Scientist: How can a small helical binder cover a surface where exposed hydrocarbon side chains lie among charged ones? It has to bury the former without stranding the latter away from water or a partner. The target is archaeal Cgi121, a subunit of the KEOPS complex.

Target sequence: MTIKIIGGIAEVGDVDEFIKTMSDIARRHSVTIQALDADRTAGAEHLRFAAEKAMRSIREGRNIAEDLGLEILLYASGKRQIERALQMGISPGRNRIAIAIVGNDAERAGKDVMEFVQEAPVLDYNERKKDLIVKTFGITDAEIEAVGEGKIPELVLERVALLDIMK

Starting 75-residue minibinder: MKELIEYYKENPGGMIGGEIYLEEVYKNADEEIKEKIKEFMKEYAPYYIKYIEENVKNKEKVLKRLEKFLKKLEE

Backbone model:
């Protein structure tokens, strides 16, 4: 099972239409495709780890969402409630977007996705993302003081892992 | 739970915020989740203590913080 993570820019007029386009690609290739706000991601590893946890959760019957894409969103956000996890989703307009593709045909599906996404280096954590990531994941001043600002991406991964306790 | 415990036993430094986040979760959790946190920490804490003692520069402060949390879990 292959996990491919794409980062880029997408002009999203209607979110439902964009999601339908991604769903059509996913169906053609028998893969899962989940779109996320890249400004709320702490790197490709954040999303790969979330996808791995989501796949295992479904295999073991521990999933909150029936859909793997939504389960990836739950793990990536560290939220057990779908409506809170949707904060990680895309919005109308210009998006710095992350696309997680899961399945044996992920590479070919990725080529089709790239017709709608201009590839760009938006996945990595950097200081411009700090305030939004701290807010998104509820990272406290005490945690930052304990580990240092350079370890904020690792605090995000911690939330992904620890979602298993809250389910 | 078993998978999570095994993950952190093999990666004891992966809980780098330490128990700070778990304490916040614990405060707001229902009884089922509180028991899961207690179960997790019962199995994980010895590995985490060993990691702190061997790898953390300001280990005395970190161990005191962890001890306070573990006592809270015992109630």
């Amino acid at each position: 099972m292959t996990i491919k993570i794409i980062g880029g820019i997408a002009e999203v007029g209607d979110v439902d239409e964009f999601i339908k386009t991604m769903s059509d690609i996913a169906r053609r290739h028998s893969v899962t495709i989940q779109a996320l706000d890249a400004d709320r991601t702490a790197g490709a590893e954040h999303l790969r780890f979330a996808a791995e946890k989501a796949m295992r959760s479904i295999r073991e019957g521990r999933n909150i969402a029936e859909d793997l894409g939504l389960e990836i969103l739950l793990y990536a956000s560290g939220k057990r409630q779908i409506e809170r996890a949707l904060q990680m989703g895309i919005s109308p307009g210009r998006n710095r977007i992350a696309i997680a593709i899961v399945g044996n045909d992920a590479e070919r599906a990725g080529k089709d996705v790239m017709e709608f996404v201009q590839e760009a280096p938006v996945l990595d954590y950097n200081e411009r993302k700090k305030d939004l990531i701290v807010k998104t994941f509820g990272i406290t001043d005490a945690e930052i003081e304990a580990v240092g600002e350079g370890k904020i991406p690792e605090l995000v991964l911690e939330r992904v892992a620890l979602l298993d306790i809250m389910k | 739970m078993k998978e999570l415990i095994e993950y952190y036993k093999e990666n004891p430094g992966g809980m780098i915020g330490g128990e700070i986040y778990l304490e916040e979760v614990y405060k707001n959790a229902d009884e089922e989740i509180k028991e899961k946190i207690k179960e997790f920490m019962k199995e994980y804490a010895p590995y985490y203590i060993k990691y702190i003692e061997e790898n953390v520069k300001n280990k005395e402060k970190v161990l005191k913080r962890l001890e306070k949390f573990l006592k809270k879990l015992e109630e």

Colleague: Every structure and binding change here is a model's prediction for that variant, not a measurement. Each trial is built on, and compared with, the best design so far, called the reference.

Scientist: What happens with p.Leu22Trp, p.Val25Ile and p.Ile37Leu in the binder?

Colleague: The variant comes out far behind in the prediction, with no reliable placement on the target. In the reference, Leu22 and Val25 of binder helix 2 rest against target Leu162 and Met166, while Ile37 grazes target Ile165. Enlarging both helix 2 residues may crowd this patch.

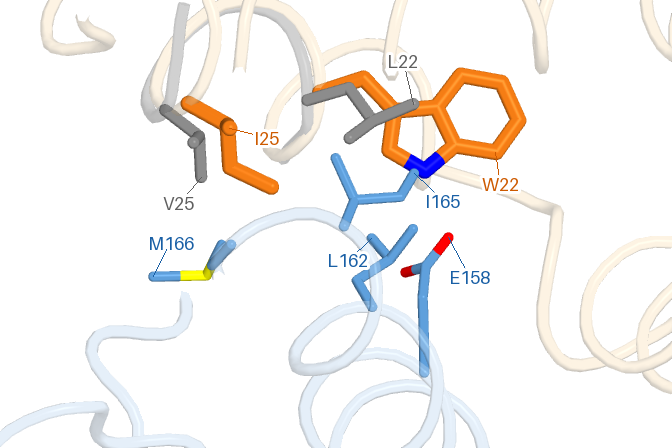
Substitutions p.Leu22Trp and p.Val25Ile near target Leu162, Ile165 and Met166, with old side chains gray, new ones orange and target residues blue. Only one of the repeated predictions is pictured each time, with dashes for its possible hydrogen bonds; the text follows the consensus of the predictions, so the two can differ.

Scientist: And p.Tyr8His, p.Leu22Gln and p.Arg65Met?

Colleague: These come out behind. In binder helix 1, His8 trades tyrosine's packing against target Ala161 and Leu162 for packing and a hydrogen bond with Glu158. Binder Gln22 still meets target Leu162, while Met65 loses a faint contact with target Ala146. Poorer nonpolar cover around Leu162 may outweigh the new bond.

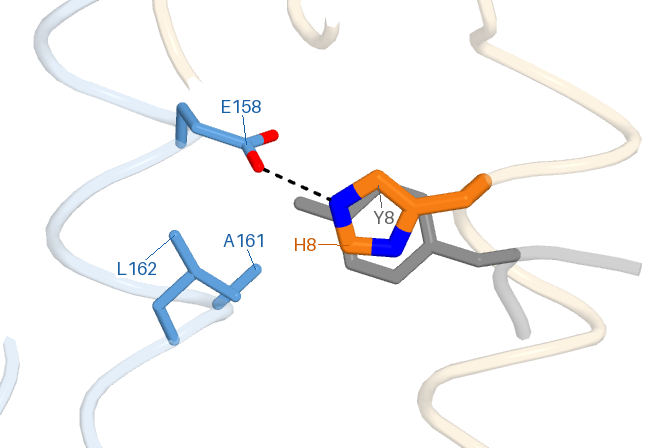
Substitution p.Tyr8His beside target Glu158, Ala161 and Leu162.

Scientist: How about p.Glu3Asp, p.Leu4Phe and p.Gly18Tyr?

Colleague: That trial falls far behind, without a dependable pose. Binder Glu3 normally forms salt bridges with target Arg56 and Arg62, and Leu4 lies against target Ala161 and Ile165. Aspartate may lack the reach, and the added rings may lack room.

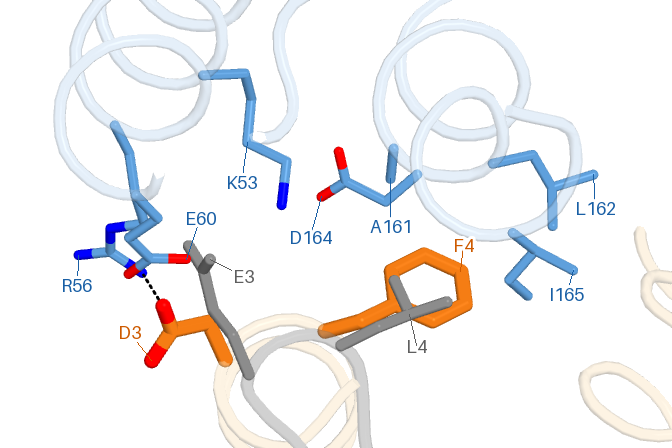
Substitutions p.Leu4Phe and p.Glu3Asp near target Arg56, Ala161 and Ile165.

Scientist: What about p.Leu22Glu, p.Val25Ala and p.Lys36Gly?

Colleague: The prediction puts them far behind and cannot settle the docking. The original residues cover target Leu162, Met166 and Ile165, respectively. Adding a charge while trimming two side chains plausibly weakens that hydrophobic packing.

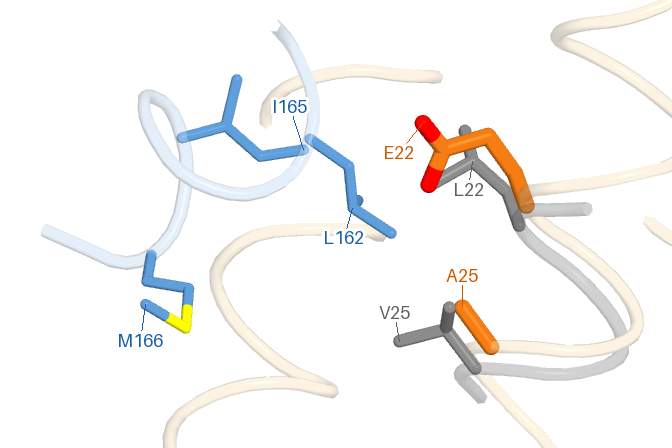
Substitutions p.Leu22Glu and p.Val25Ala facing target Leu162, Ile165 and Met166.

Scientist: Suppose p.Leu22Glu comes with p.Ile16Leu and p.Lys36Arg?

Colleague: That also lands far behind, its placement uncertain. In the reference, binder Ile16 nestles against target Val147, Lys151, Glu154 and Leu155. Changed branching could matter, though glutamate beside target Leu162 is a recurring suspect.

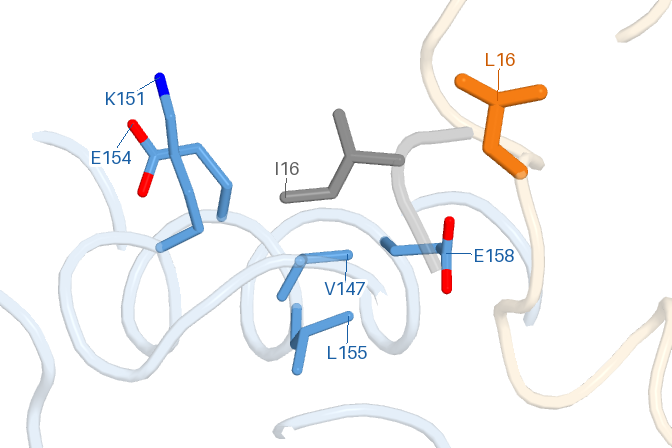
Substitution p.Ile16Leu, laid onto the earlier design's pose, near target Val147, Lys151 and Leu155.

Scientist: What do p.Tyr7Phe, p.Glu19Gln and p.Ile37Thr do?

Colleague: They come out far ahead in the prediction, and all three enter the reference. Binder Tyr7 touches target Phe49, whereas Phe7 also reaches Leu157, Glu158 and Ala161. Elsewhere, binder Tyr8 gains a hydrogen bond to target Glu158, and Glu3 a salt bridge with target Lys53. Losing the hydroxyl may let the ring settle deeper. Binder Gln19 makes no lasting contact and Thr37 only brushes target Ile165, but either could still contribute.

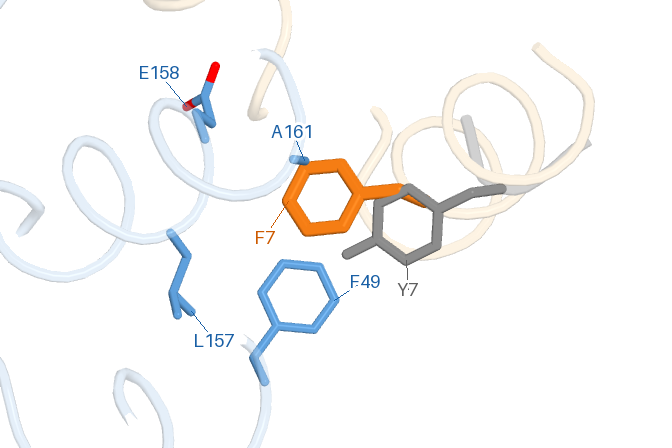
Substitution p.Tyr7Phe among target Phe49, Leu157, Glu158 and Ala161.

Scientist: From there, what of p.Ile20Gln, p.Tyr21Asp and p.Lys36Val?

Colleague: They trail far behind, with no trustworthy complex. Binder Ile20 ordinarily contacts target Ala142 and Glu143, and Tyr21 spans target Arg159, Leu162 and Met166. Polar replacements probably sacrifice packing, and valine cannot reproduce the side-chain hydrogen bond from Lys36 to the backbone of target Lys167.

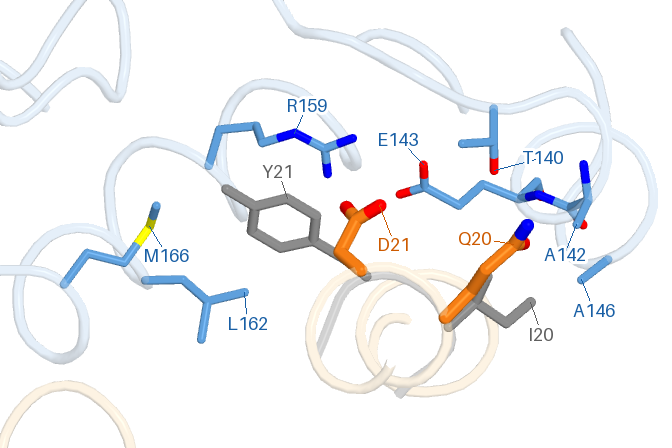
Substitutions p.Tyr21Asp and p.Ile20Gln, laid onto the earlier design's pose, near target Ala142, Arg159 and Leu162.

Scientist: And p.Phe7Val, p.Asp30Gly and p.Ile33Tyr?

Colleague: Far behind, with the pose unresolved. Valine is probably too short to replace the ring against target Phe49, and tyrosine may crowd the spot where binder Ile33 meets target Met166. Asp30, in a binder loop, has no steady partner on the target in the reference.

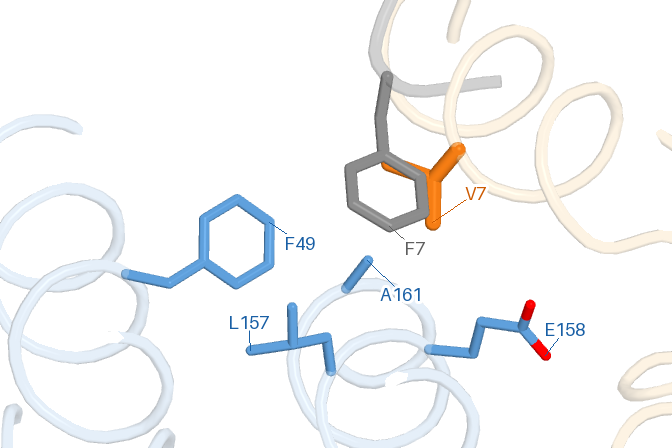
Substitution p.Phe7Val near target Phe49, Leu157 and Ala161.

Scientist: How do p.Phe7Tyr, p.Tyr8Leu and p.Lys36Arg fare?

Colleague: They come out far behind. Binder Tyr7 keeps target Phe49 and Ala161 but loses Leu157 and Glu158. Leu8 gives up the hydrogen bond and packing with target Glu158, while Arg36 preserves lysine's contacts. That points toward helix 1, without separating its two substitutions.

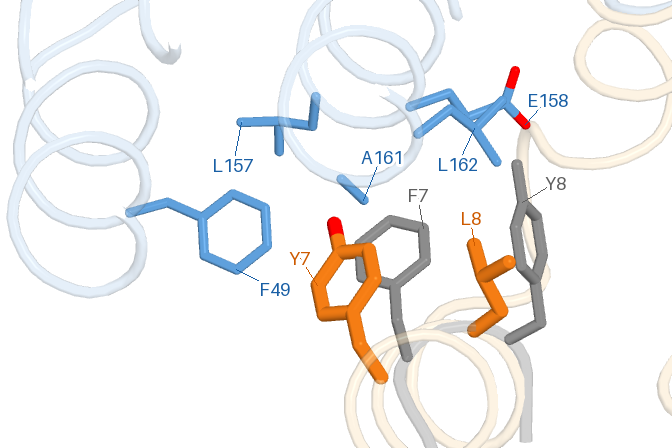
Substitutions p.Phe7Tyr and p.Tyr8Leu beside target Phe49, Glu158 and Leu162.

Scientist: What if p.Tyr8Leu accompanies p.Tyr21Leu and p.Ile33Thr?

Colleague: The design drops far behind and has no convincing placement. It removes the binder rings lying against target Glu158 and Arg159, and puts a smaller, polar residue where isoleucine meets target Met166. Hydrophobicity alone may not replace tyrosine's flat face and hydroxyl.

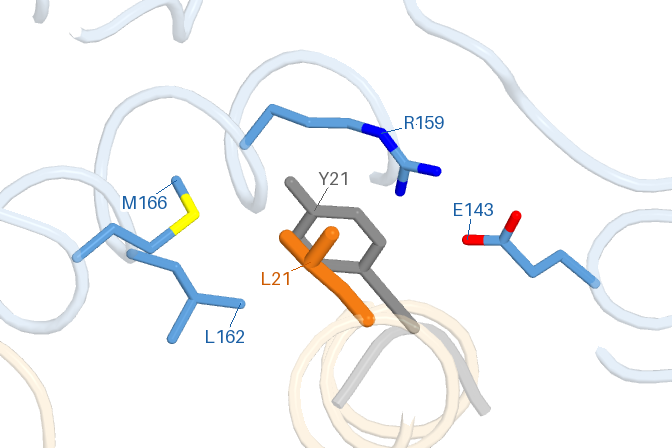
Substitution p.Tyr21Leu near target Arg159, Leu162 and Met166.

Scientist: What follows from p.Leu4Phe, p.Gly18Met and p.Ile20Tyr?

Colleague: This set ranks far behind, with docking in doubt. In the reference, binder Leu4 fits against target Ala161, Leu162 and Ile165, and the Gly18 backbone hydrogen-bonds to target Glu158. All three substitutions add bulk, which may prevent so close an approach.

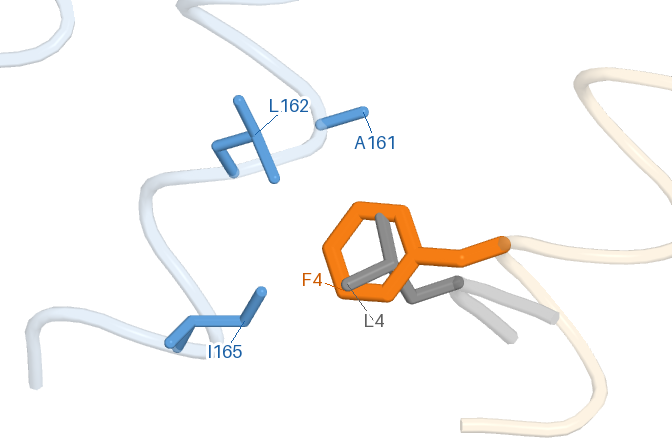
Substitution p.Leu4Phe facing target Ala161, Leu162 and Ile165.

Scientist: And p.Phe7Val, p.Ile20Phe and p.Phe40Asp?

Colleague: The prediction leaves them far behind, offering no firm pose. Besides shrinking position 7 and enlarging position 20, they put a carboxylate where Phe40 of binder helix 3 covers target Ile165. Burying that charge would probably be costly.

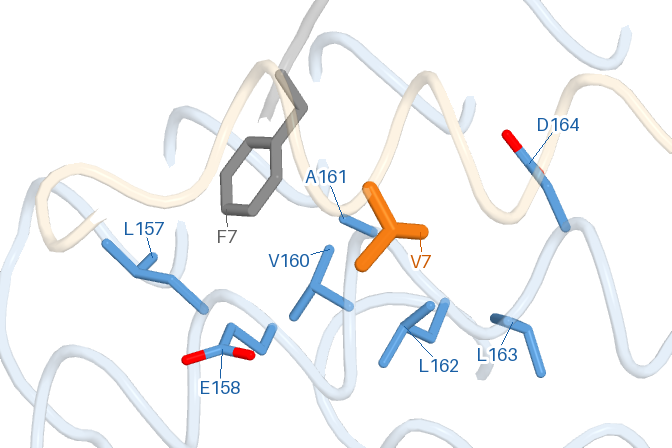
Substitution p.Phe7Val, laid onto the earlier design's pose, near target Leu157, Glu158 and Ala161.

Scientist: How about p.Ile16Met, p.Gly17Lys and p.Gly18Tyr?

Colleague: They come out far behind, and the binder's position is unclear. In the reference, Ile16 contacts target Ala146 and Val147, and both glycines lie near target Glu158. Giving them large side chains could push helix 2 away.

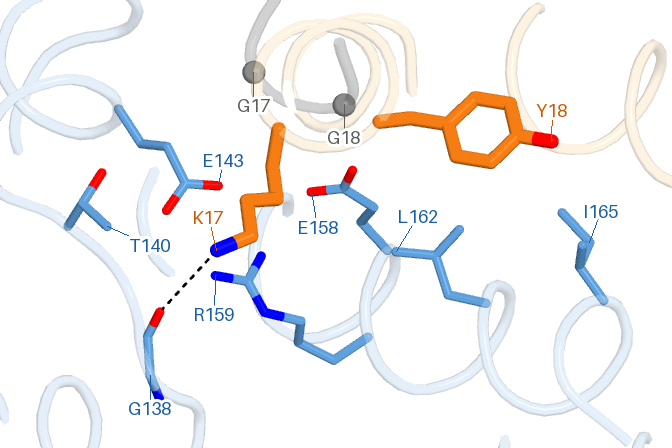
Substitutions p.Gly17Lys and p.Gly18Tyr near target Glu143, Glu158 and Arg159.

Scientist: What about p.Phe7Tyr, p.Tyr8Leu and p.Thr37Ile?

Colleague: This trial ends up far behind. Binder Tyr7 keeps only target Phe49 and Ala161, Leu8 has no stable contact, and Glu3 loses its bridge to target Lys53. Position 37 skims target Ile165 either way, so helix 1 is again the likelier cause.

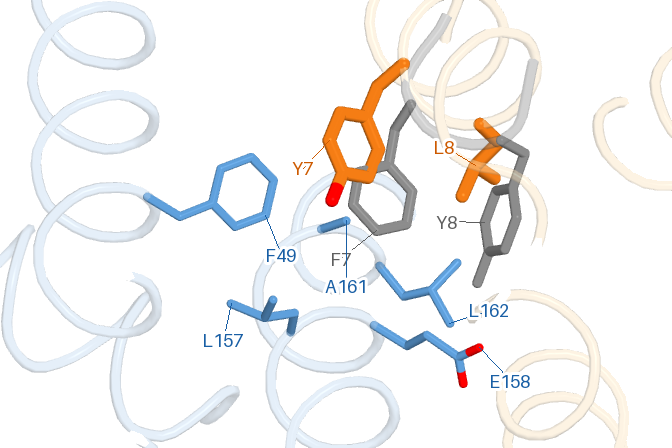
Substitutions p.Phe7Tyr and p.Tyr8Leu near target Phe49, Glu158 and Ala161.

Scientist: Where do p.Glu3Met, p.Ile20Glu and p.Lys36Glu land?

Colleague: Far behind, with no credible docking. Methionine cannot make the salt bridges that binder Glu3 forms with target Lys53, Arg56 and Arg62. The new glutamates may also be unwelcome beside target Glu143 and Ile165.

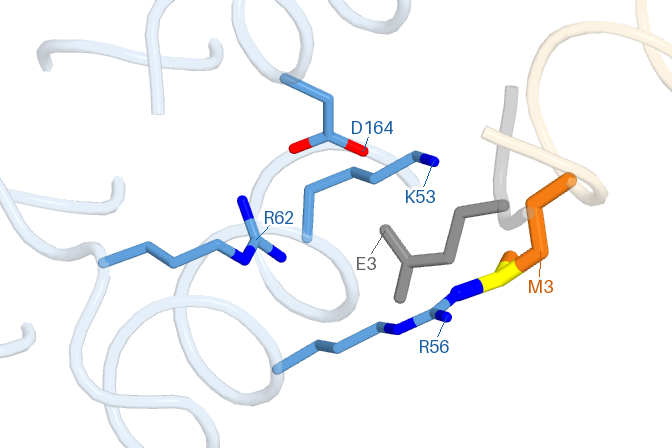
Substitution p.Glu3Met near target Lys53, Arg56 and Arg62.

Scientist: And p.Leu4Trp, p.Tyr21Arg and p.Lys36Ala?

Colleague: In the prediction they fall far behind and lack a settled pose. All three original residues touch the target patch formed by Leu162, Ile165 and Met166. Tryptophan may overfill it, alanine may leave a gap, and arginine could repel target Arg159.

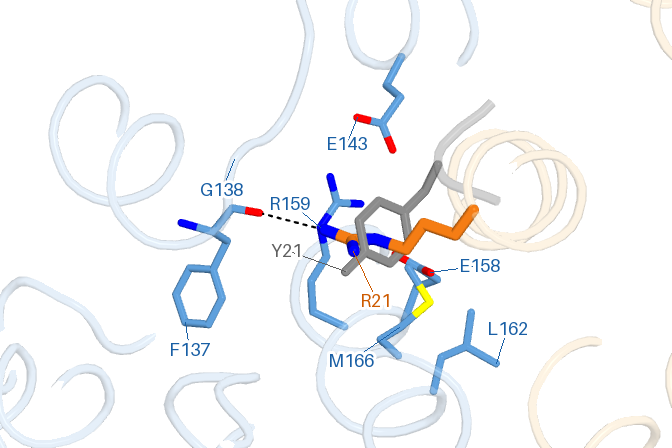
Substitution p.Tyr21Arg beside target Arg159, Leu162 and Met166.

Scientist: What happens with p.Phe7Tyr, p.Glu53Lys and p.Lys72Glu?

Colleague: They come out ahead and become the reference. Binder Tyr7 again loses target Leu157 and Glu158, but Tyr8 keeps its hydrogen bond and regains target Ala161. The Gly18 backbone bond disappears, as does Tyr21's contact with target Met166. Binder Lys53 and Glu72 make no steady target contact, so the contacts don't explain the gain. Since Tyr7 is tolerated here, p.Tyr8Leu looks the likelier liability in their earlier pairings.

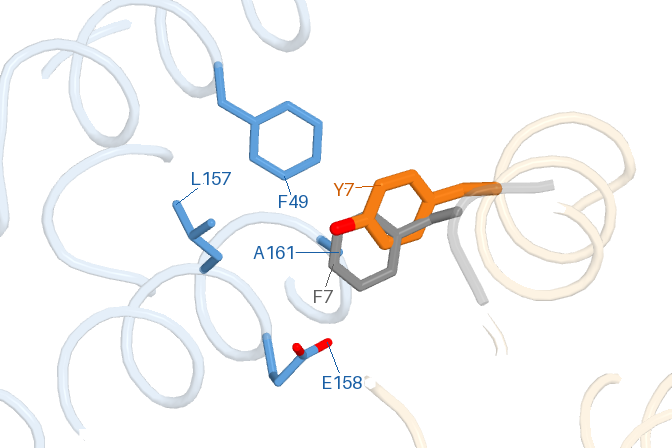
Substitution p.Phe7Tyr among target Phe49, Leu157, Glu158 and Ala161.

Scientist: Which design is best overall?

Colleague: That latest reference, which has a confidently modelled interface and comes out far ahead of the start in the prediction. It carries p.Glu19Gln, p.Ile37Thr, p.Glu53Lys and p.Lys72Glu, with position 7 back to tyrosine. None of the four is a main contact, so their effect may be indirect.

Final sequence: MKELIEYYKENPGGMIGGQIYLEEVYKNADEEIKEKTKEFMKEYAPYYIKYIKENVKNKEKVLKRLEKFLKELEE

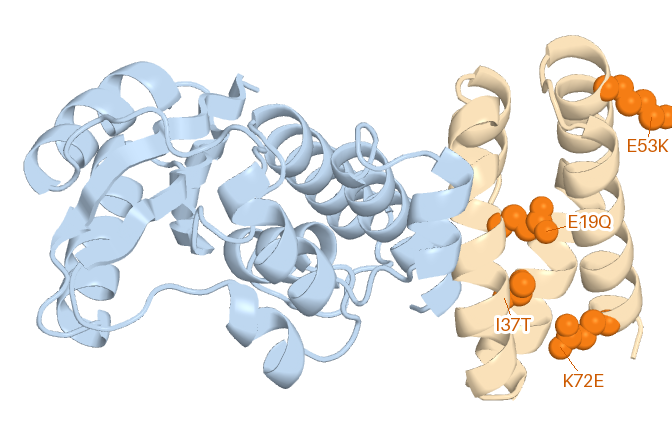
The whole final complex, with the target pale blue, the binder pale orange and side chains that differ from the start as orange spheres.

Scientist: So what does this target want from a binder?

Colleague: Substitutions come in groups, so individual preferences are inferences. The predictions favor close nonpolar cover of target Ala161, Leu162, Ile165 and Met166, supplied by binder Leu4, Tyr21, Leu22, Val25, Ile33 and Phe40, with Ile16 and Ile20 on the neighboring target helix. They favor either tyrosine or phenylalanine at binder position 7 against target Phe49, and a tyrosine at 8 that both packs and hydrogen-bonds with target Glu158. At the edges, binder Glu3 pairs with target Lys53 and Arg56, and Lys36 reaches the backbone of target Lys167. In the binder, they argue against large side chains at glycines 17 and 18, aromatic bulk at 4, 20 or 22, charges at 20, 21, 22 or 40, and removing the rings at 7, 8 or 21.